A single proline sits in a loop between two helices at this site on a DUF2513 domain-containing protein from Alteromonadales. Around it lies a mixed surface, where methionine, leucine and phenylalanine side chains share space with lysines and acidic residues. The binder is a 64-residue miniprotein that lays two helices across this surface.

Target sequence: MKIDLEFYKSLFSAFLESESAHITYKDLIESGVEVGIEDNLNEKFIFHMQLCIDNDLITNEKQECYNLESLGIGSNKSNRYIIDVSMRLSQKGHDFAATLNNKEVFDKLKSEFKDMPFKTIFDGGQKLLNHFLKKRMDVLLAE

Starting binder sequence: SLEERLDRLEDEFVELTVQLWEAREALAKGPTPALRRRIRELERQRDRVKAQILRVEDQIRRAQ

A model of the two together, with the target as the first chain:
């Protein structure tokens, strides 16, 4: 399965739009994130959450993100299920969210960084964001 | 180091992406054979940098 940046924009926006320091899976669902339904979680959601864990983007209230269970995604013999846990973005998660919420950067990530490893998408996003912020500052100061 | 090389390659990839975007905007406003050649050259350069990024990423992973 490939990285879907539209899915990440939806996921990270739920954290940023919350007035609470932490959010739950109920908050994600209410924000329109395609989590799936009880006992039949969306595979795209699981894939993207696993990448968040792998890259330290989201943690629980104990600052743990070792595996799916630390973020409340458990499994039994036949199904995956969600346990109600409180989650927040790490600093790295906030940095990634900033690239998703800049229209110019987000459009370039989708069009030009397709199929790159997550590290390169993240690093490229940070560099693109810096480029466009510098360009904007240069325009403002040119007067 | 491999991390420093990756950082420089990512800088180059971003620069080429911005240049490519600007050339494509110029082409949309006024198509010329020169702009088409520049776009193809930028695309080739960026593809080469992408391949190098993937190789360096693999080298970093293997060294861990």
């Amino acid at each position: 399965m490939k990285i879907d940046l539209e899915f990440y924009k939806s996921l990270f926006s739920a954290f940023l739009e919350s007035e609470s320091a932490h959010i739950t899976y109920k908050d994600l669902i209410e924000s329109g994130v395609e989590v799936g339904i009880e006992d039949n979680l969306n595979e795209k959601f699981i894939f993207h959450m696993q990448l968040c864990i792998d890259n330290d983007l989201i943690t629980n209230e104990k600052q743990e993100c070792y595996n799916l269970e630390s973020l409340g995604i458990g499994s039994n013999k036949s199904n995956r299920y969600i346990i109600d846990v409180s989650m927040r973005l790490s600093q790295k998660g906030h940095d990634f969210a900033a690239t998703l919420n800049n229209k110019e950067v987000f459009d370039k990530l989708k069009s030009e960084f397709k199929d790159m490893p997550f590290k390169t998408i993240f690093d490229g996003g940070q560099k693109l964001l810096n480029h466009f912020l510098k360009k904007r500052m240069d325009v403002l100061l040119a007067e | 180091s491999l991390e420093e090389r990756l950082d420089r390659l990512e800088d180059e990839f971003v620069e080429l992406t911005v240049q490519l975007w600007e050339a494509r905007e110029a082409l949309a406003k006024g198509p010329t054979p020169a702009l088409r050649r520049r776009i193809r050259e930028l695309e080739r350069q960026r593809d080469r940098v992408k391949a190098q990024i993937l190789r360096v990423e693999d080298q970093i992973r293997r060294a861990q």

The binder's first helix runs from Leu6, beside the target's Lys119, to Trp21, against the target's Lys108 and Phe132. Its second helix follows the loop that holds the target's Met116 and Pro117.

Every structure here, and every gain, loss or tie, is a computational estimate rather than a measurement. Each variant makes one or two substitutions in the reference, the best design up to that point, and is compared with it.

## Variant 1: I53D and L54N

With I53D and L54N together, computed binding stays about level. In the starting design, the binder's Ile53 rests against the target's Thr120, and Leu54 against Pro117. Neither polar replacement keeps a consistent hold on the target. The binder also shifts, losing the hydrogen bond from its Lys50 to the target's Lys114 backbone, while its Glu15 takes over from Asp11 in pairing with Lys127. That rearrangement may offset the lost packing. The starting design remains the reference.

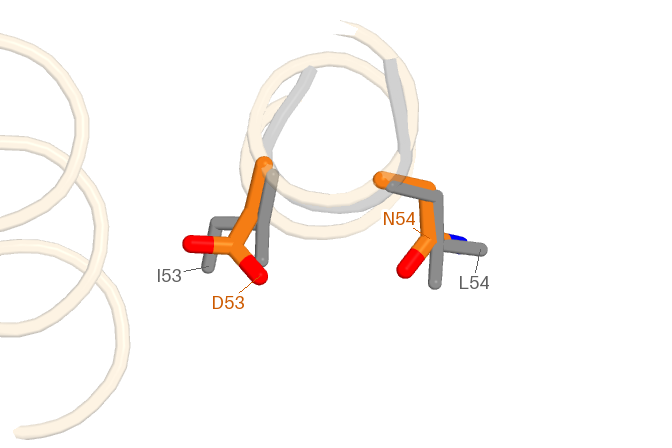
I53D and L54N, with the old binder laid onto the new pose, old side chains in gray and new ones in orange; target residues, blue in these close-ups, are too distant to be drawn here. These views use one predicted model apiece and draw its polar contacts as dashes; the discussion ignores those that don't recur across predictions.

## Variant 2: L54F

L54F ranks about the same as the reference. Where leucine touches only the target's Pro117, the larger phenylalanine also reaches Asp115 and Met116. The loop evidently has room for a ring in this design, but the wider contact brings no predicted benefit, so Leu54 stays.

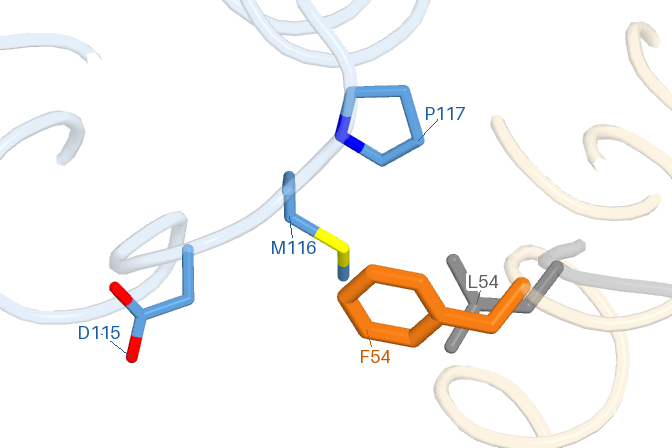
L54F beside the target's Asp115, Met116 and Pro117.

## Variant 3: E57R

E57R is predicted to impair binding. The binder's Glu57 lies against the target's Lys119 and forms a hydrogen bond with Thr120. With arginine, the binder cannot be placed reliably, so there are no new contacts to interpret. A long, positive side chain next to a lysine is a plausible cause, and the substitution is dropped.

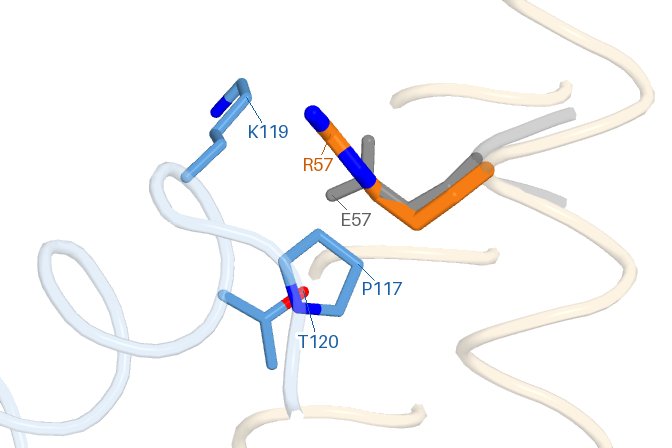
E57R near the target's Pro117, Lys119 and Thr120.

## Variant 4: E10K

The E10K variant scores below the reference. The binder's Glu10 touches the target's Asp123 and Lys127, and its charge matches that of Asp123, so a reversal might look helpful. Yet lysine leaves the modelled arrangement uncertain. With the target's Lys127 and Lys119 both nearby, the neighborhood may be too positive for another lysine. Glu10 is retained.

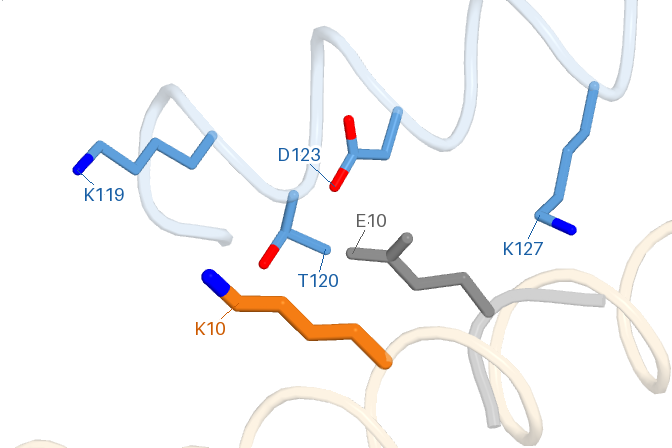
E10K among the target's Lys119, Thr120, Asp123 and Lys127.

## Variant 5: L6I

L6I leaves predicted binding essentially unchanged. The binder's Leu6 leans on the target's Lys119, whereas isoleucine, which branches closer to the backbone, only grazes it. This suggests that the leucine contact contributes little. The reference stays as it is.

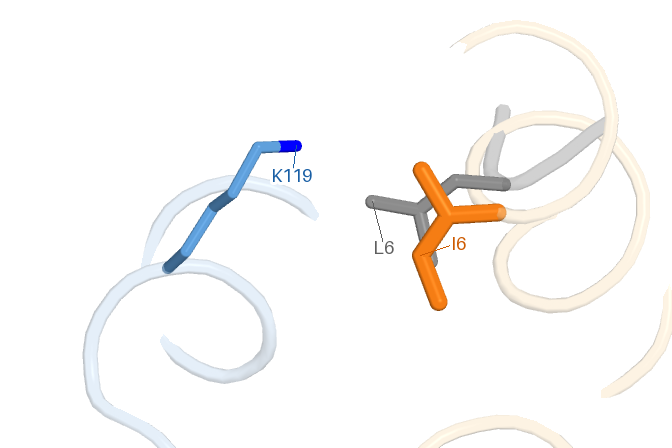
L6I next to the target's Lys119.

## Variant 6: D11W

D11W is expected to bind about as well as the reference. The binder's Asp11 both touches the target's Lys127 and forms a salt bridge with it. Tryptophan keeps the contact but cannot supply the charge, and the binder's Glu10 pairs with Lys127 instead. A neighboring acid seems able to cover for the loss. With nothing gained, Asp11 stays.

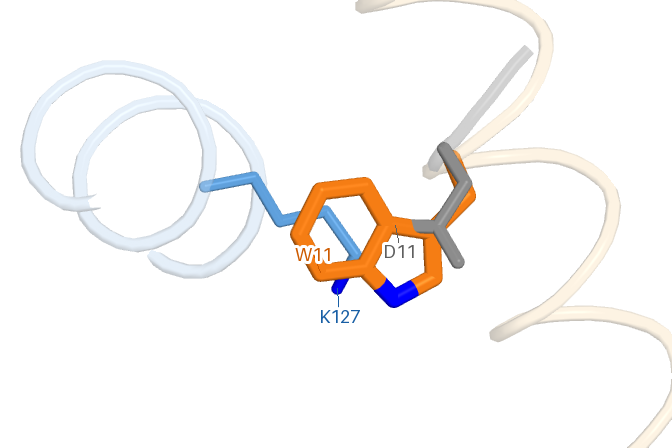
D11W against the target's Lys127.

## Variant 7: V18R

Computed binding hardly moves with V18R. Arginine preserves the contact that the binder's Val18 makes with the target's His131, though it brings a positive charge close to Lys135. Its length and flexibility may let it maintain the packing while limiting repulsion. It is not carried forward.

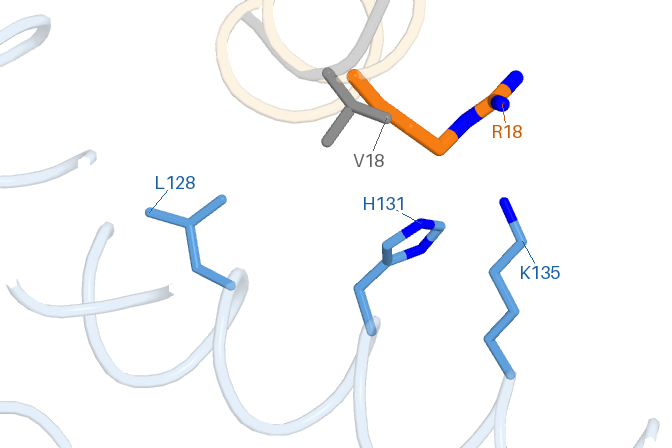
V18R with the target's Leu128, His131 and Lys135.

## Variant 8: V14R and E57Y

Combining V14R and E57Y gives a design that ranks worse. The binder's Val14 normally nestles against the target's Lys127 and Leu128, while Glu57 meets Lys119 and Thr120. The variant yields no trustworthy model of the complex. Arginine could be too large and charged for the valine's place, and tyrosine removes an acid near a lysine, but their effects cannot be separated. Both are discarded.

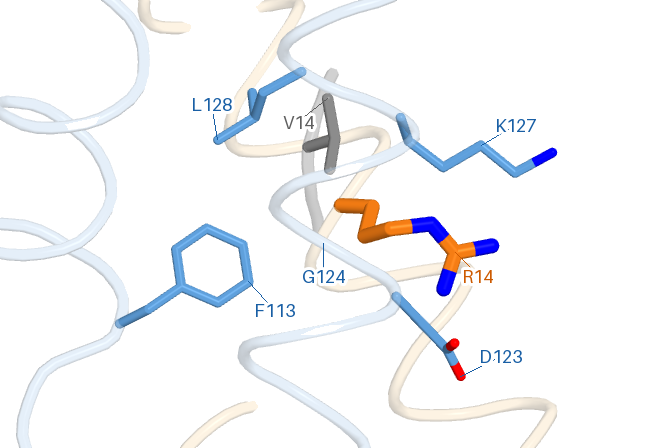
V14R, one of the two substitutions, amid the target's Phe113, Asp123, Gly124, Lys127 and Leu128.

## Variant 9: L6Y and W21F

The variant carrying L6Y and W21F is expected to be a much stronger binder. Tyr6 keeps leucine's contact with the target's Lys119 and adds a hydrogen bond to Thr120. Farther along the helix, Phe21 retains tryptophan's contacts with Lys108 and Phe132 and also meets Glu112.

Both changes make chemical sense: tyrosine offers a flat face for a lysine's hydrocarbon chain plus a hydroxyl, and the smaller phenylalanine may seat more easily than tryptophan. Since they arrive together, neither can claim the gain alone. This design becomes the reference.

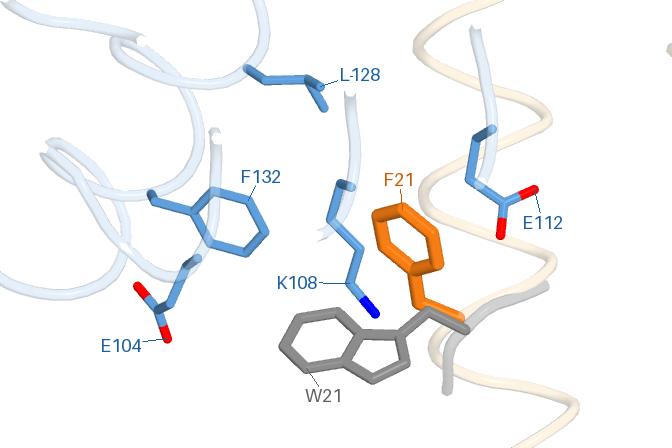
W21F, one of the two substitutions, with the target's Glu104, Lys108, Glu112, Leu128 and Phe132.

## Variant 10: Y6D

With Y6D, computed binding goes down sharply. Aspartate gives up tyrosine's packing against the target's Lys119 and its hydrogen bond to Thr120. It does form a salt bridge with Lys119, but the binder's Asp7 loses the bridge it has to that lysine in the reference. Asp6 also sits near the negatively charged Asp123 of the target. The likely net effect is lost packing and added repulsion, with a salt bridge merely relocated. Tyr6 stays.

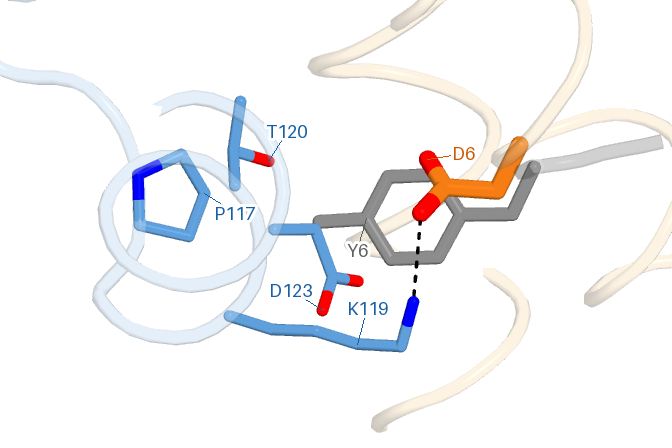
Y6D near the target's Pro117, Lys119, Thr120 and Asp123.

## Variant 11: Y6E and R46W

Y6E paired with R46W scores below the reference. Glu6 makes no lasting contact with the target, forfeiting tyrosine's interactions with Lys119 and Thr120. On the second helix, Trp46 touches the target's Glu112 but cannot reproduce the salt bridge made by Arg46. Either loss could matter, although the result is consistent with an acid being unsuitable at position 6. Neither substitution is kept.

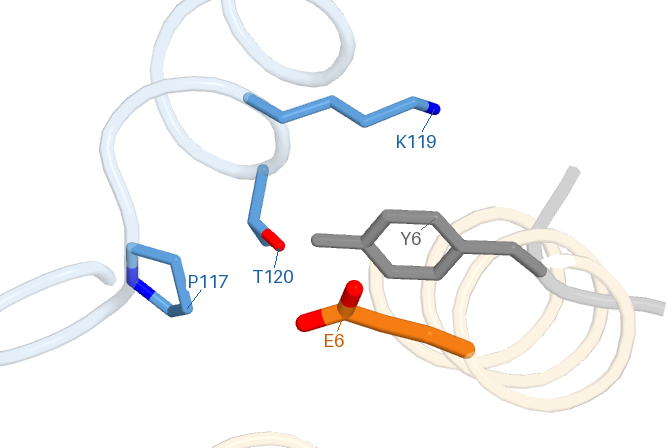
Y6E, one of the two substitutions, with the target's Pro117, Lys119 and Thr120.

## Variant 12: E57D

E57D is predicted to improve binding. In the current reference, the binder's Glu57 rests on the target's Pro117, and aspartate does the same with a side chain one carbon shorter. The visible difference lies elsewhere, as the binder's Glu10 gains a hydrogen bond to Thr120. The shorter acid may let the helices settle more favorably, though the contacts do not establish that. Asp57 joins the reference.

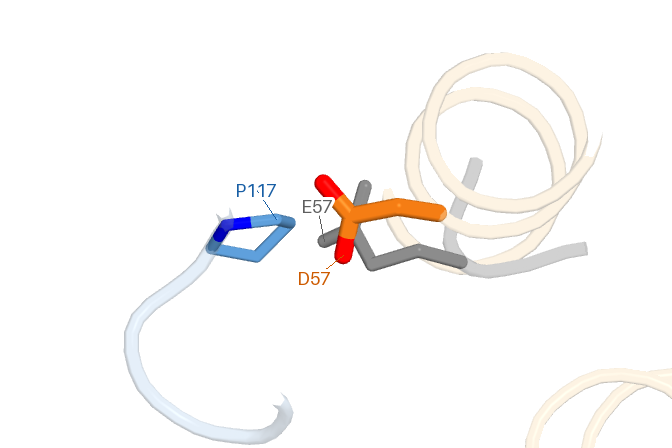
E57D beside the target's Pro117.

## Variant 13: E10D

E10D ranks better than the reference. Like glutamate, Asp10 forms a salt bridge with the target's Lys119, hydrogen bonds to Thr120, and lies against Thr120 and the like-charged Asp123. Meanwhile, the binder's Ile53 gains contact with Pro117 and Thr120, and Tyr6 loses its hydrogen bond to Thr120. Making the same interactions with a shorter side chain may draw the second helix closer. This variant is the new reference.

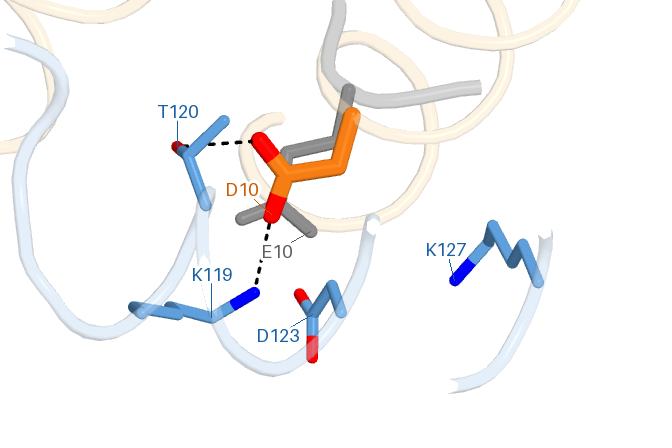
E10D among the target's Lys119, Thr120, Asp123 and Lys127.

## Variant 14: D10V

D10V makes little difference to computed binding. Valine gives up aspartate's bonds to the target's Lys119 and Thr120, and sits against Asp123 and Lys127 without any charge conflict. The binder's Tyr6 now hydrogen bonds to Thr120, including its backbone, while Asp7 switches from Lys119 to Lys127 and Val14 loses touch with Phe113. These trades appear to balance, suggesting that an acid is not essential here. Asp10 remains.

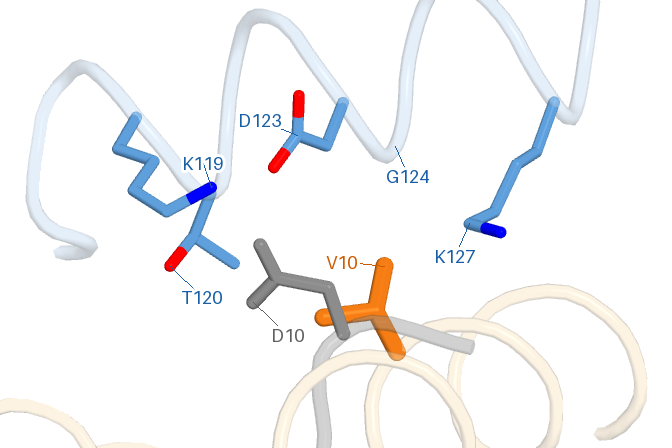
D10V with the target's Lys119, Thr120, Asp123, Gly124 and Lys127.

## Variant 15: D10V and L54F

With both D10V and L54F, the design is expected to be a far weaker binder. Val10 again trades aspartate's polar bonds for packing against the target's Asp123 and Lys127, and Phe54 touches Met116 as well as Pro117. Tyr6 regains its hydrogen bonding to Thr120, but the binder's Asp7 loses its bridge to Lys119, Val14 leaves Phe113, and Phe21 separates from Phe132.

Each substitution is neutral alone, although L54F was tested in the starting design. Perhaps the bulky ring and the altered first helix cannot both be accommodated, or the ring no longer suits the updated binder. The reference is unchanged.

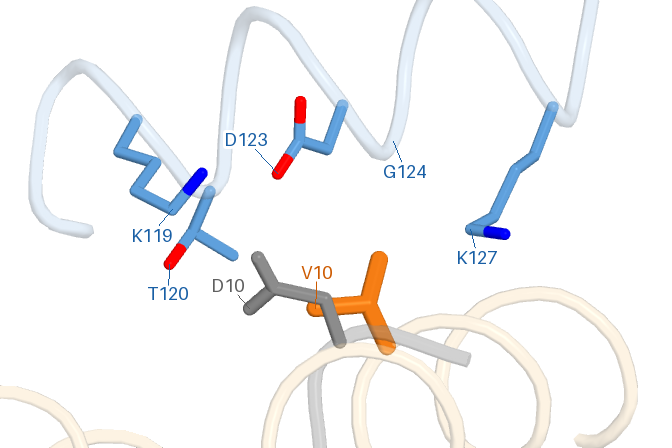
D10V, here paired with L54F, near the target's Lys119, Thr120, Asp123, Gly124 and Lys127.

## Variant 16: F21D

Computed binding goes down with F21D. The binder's Phe21 touches the target's Lys108, Glu112 and Phe132, whereas aspartate reaches only Lys108 and forms a salt bridge with it. Neither that bridge nor a restored hydrogen bond from Tyr6 to Thr120 appears to repay the lost aromatic packing. Phe21 is kept.

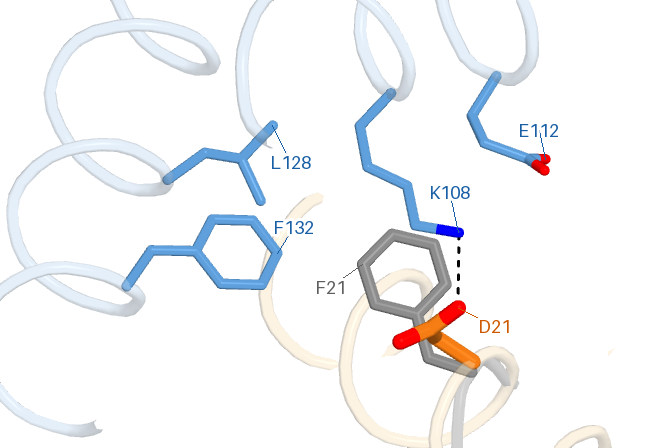
F21D with the target's Lys108, Glu112, Leu128 and Phe132.

## The resulting design

The best design is variant 13, which carries L6Y, E10D, W21F and E57D. It ranks far better than the starting binder, and its interface is predicted with confidence.

Final binder sequence: SLEERYDRLDDEFVELTVQLFEAREALAKGPTPALRRRIRELERQRDRVKAQILRVDDQIRRAQ

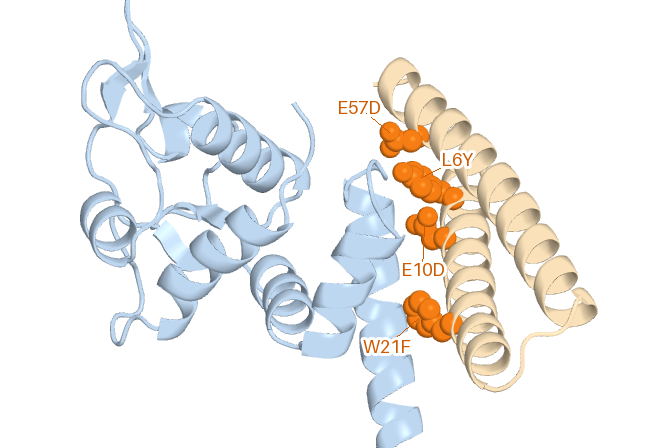
The whole final complex, with the target in pale blue, the binder in pale orange and side chains that differ from the start as orange spheres.

## What this target wants

The predictions favor aromatic residues at both ends of the first helix's contact face: Tyr6 against the target's Lys119, and Phe21 against Lys108, Glu112 and Phe132. Between them, the binder's Phe13 and Val14 cover the hydrophobic patch formed by Phe113, Met116 and Leu128. Its Arg24 and Arg46 pair with the target's Glu112, and Lys50 bonds to the Lys114 backbone. These supporting residues are never changed on their own, so their importance is inferred from the modelled contacts.

Near the target's Pro117, Lys119 and Thr120, the predictions prefer aspartate to glutamate at binder positions 10 and 57, although valine is also tolerated at 10. Positions 11 and 18 accept very different side chains without benefit, as do 53 and 54 in the starting design.

The computed results argue against positive charges at 10 or 57, and against trading the rings at 6 or 21 for acids, even when a salt bridge results. They also warn against combining Val10 with Phe54, since substitutions that look harmless separately can be costly in the same binder.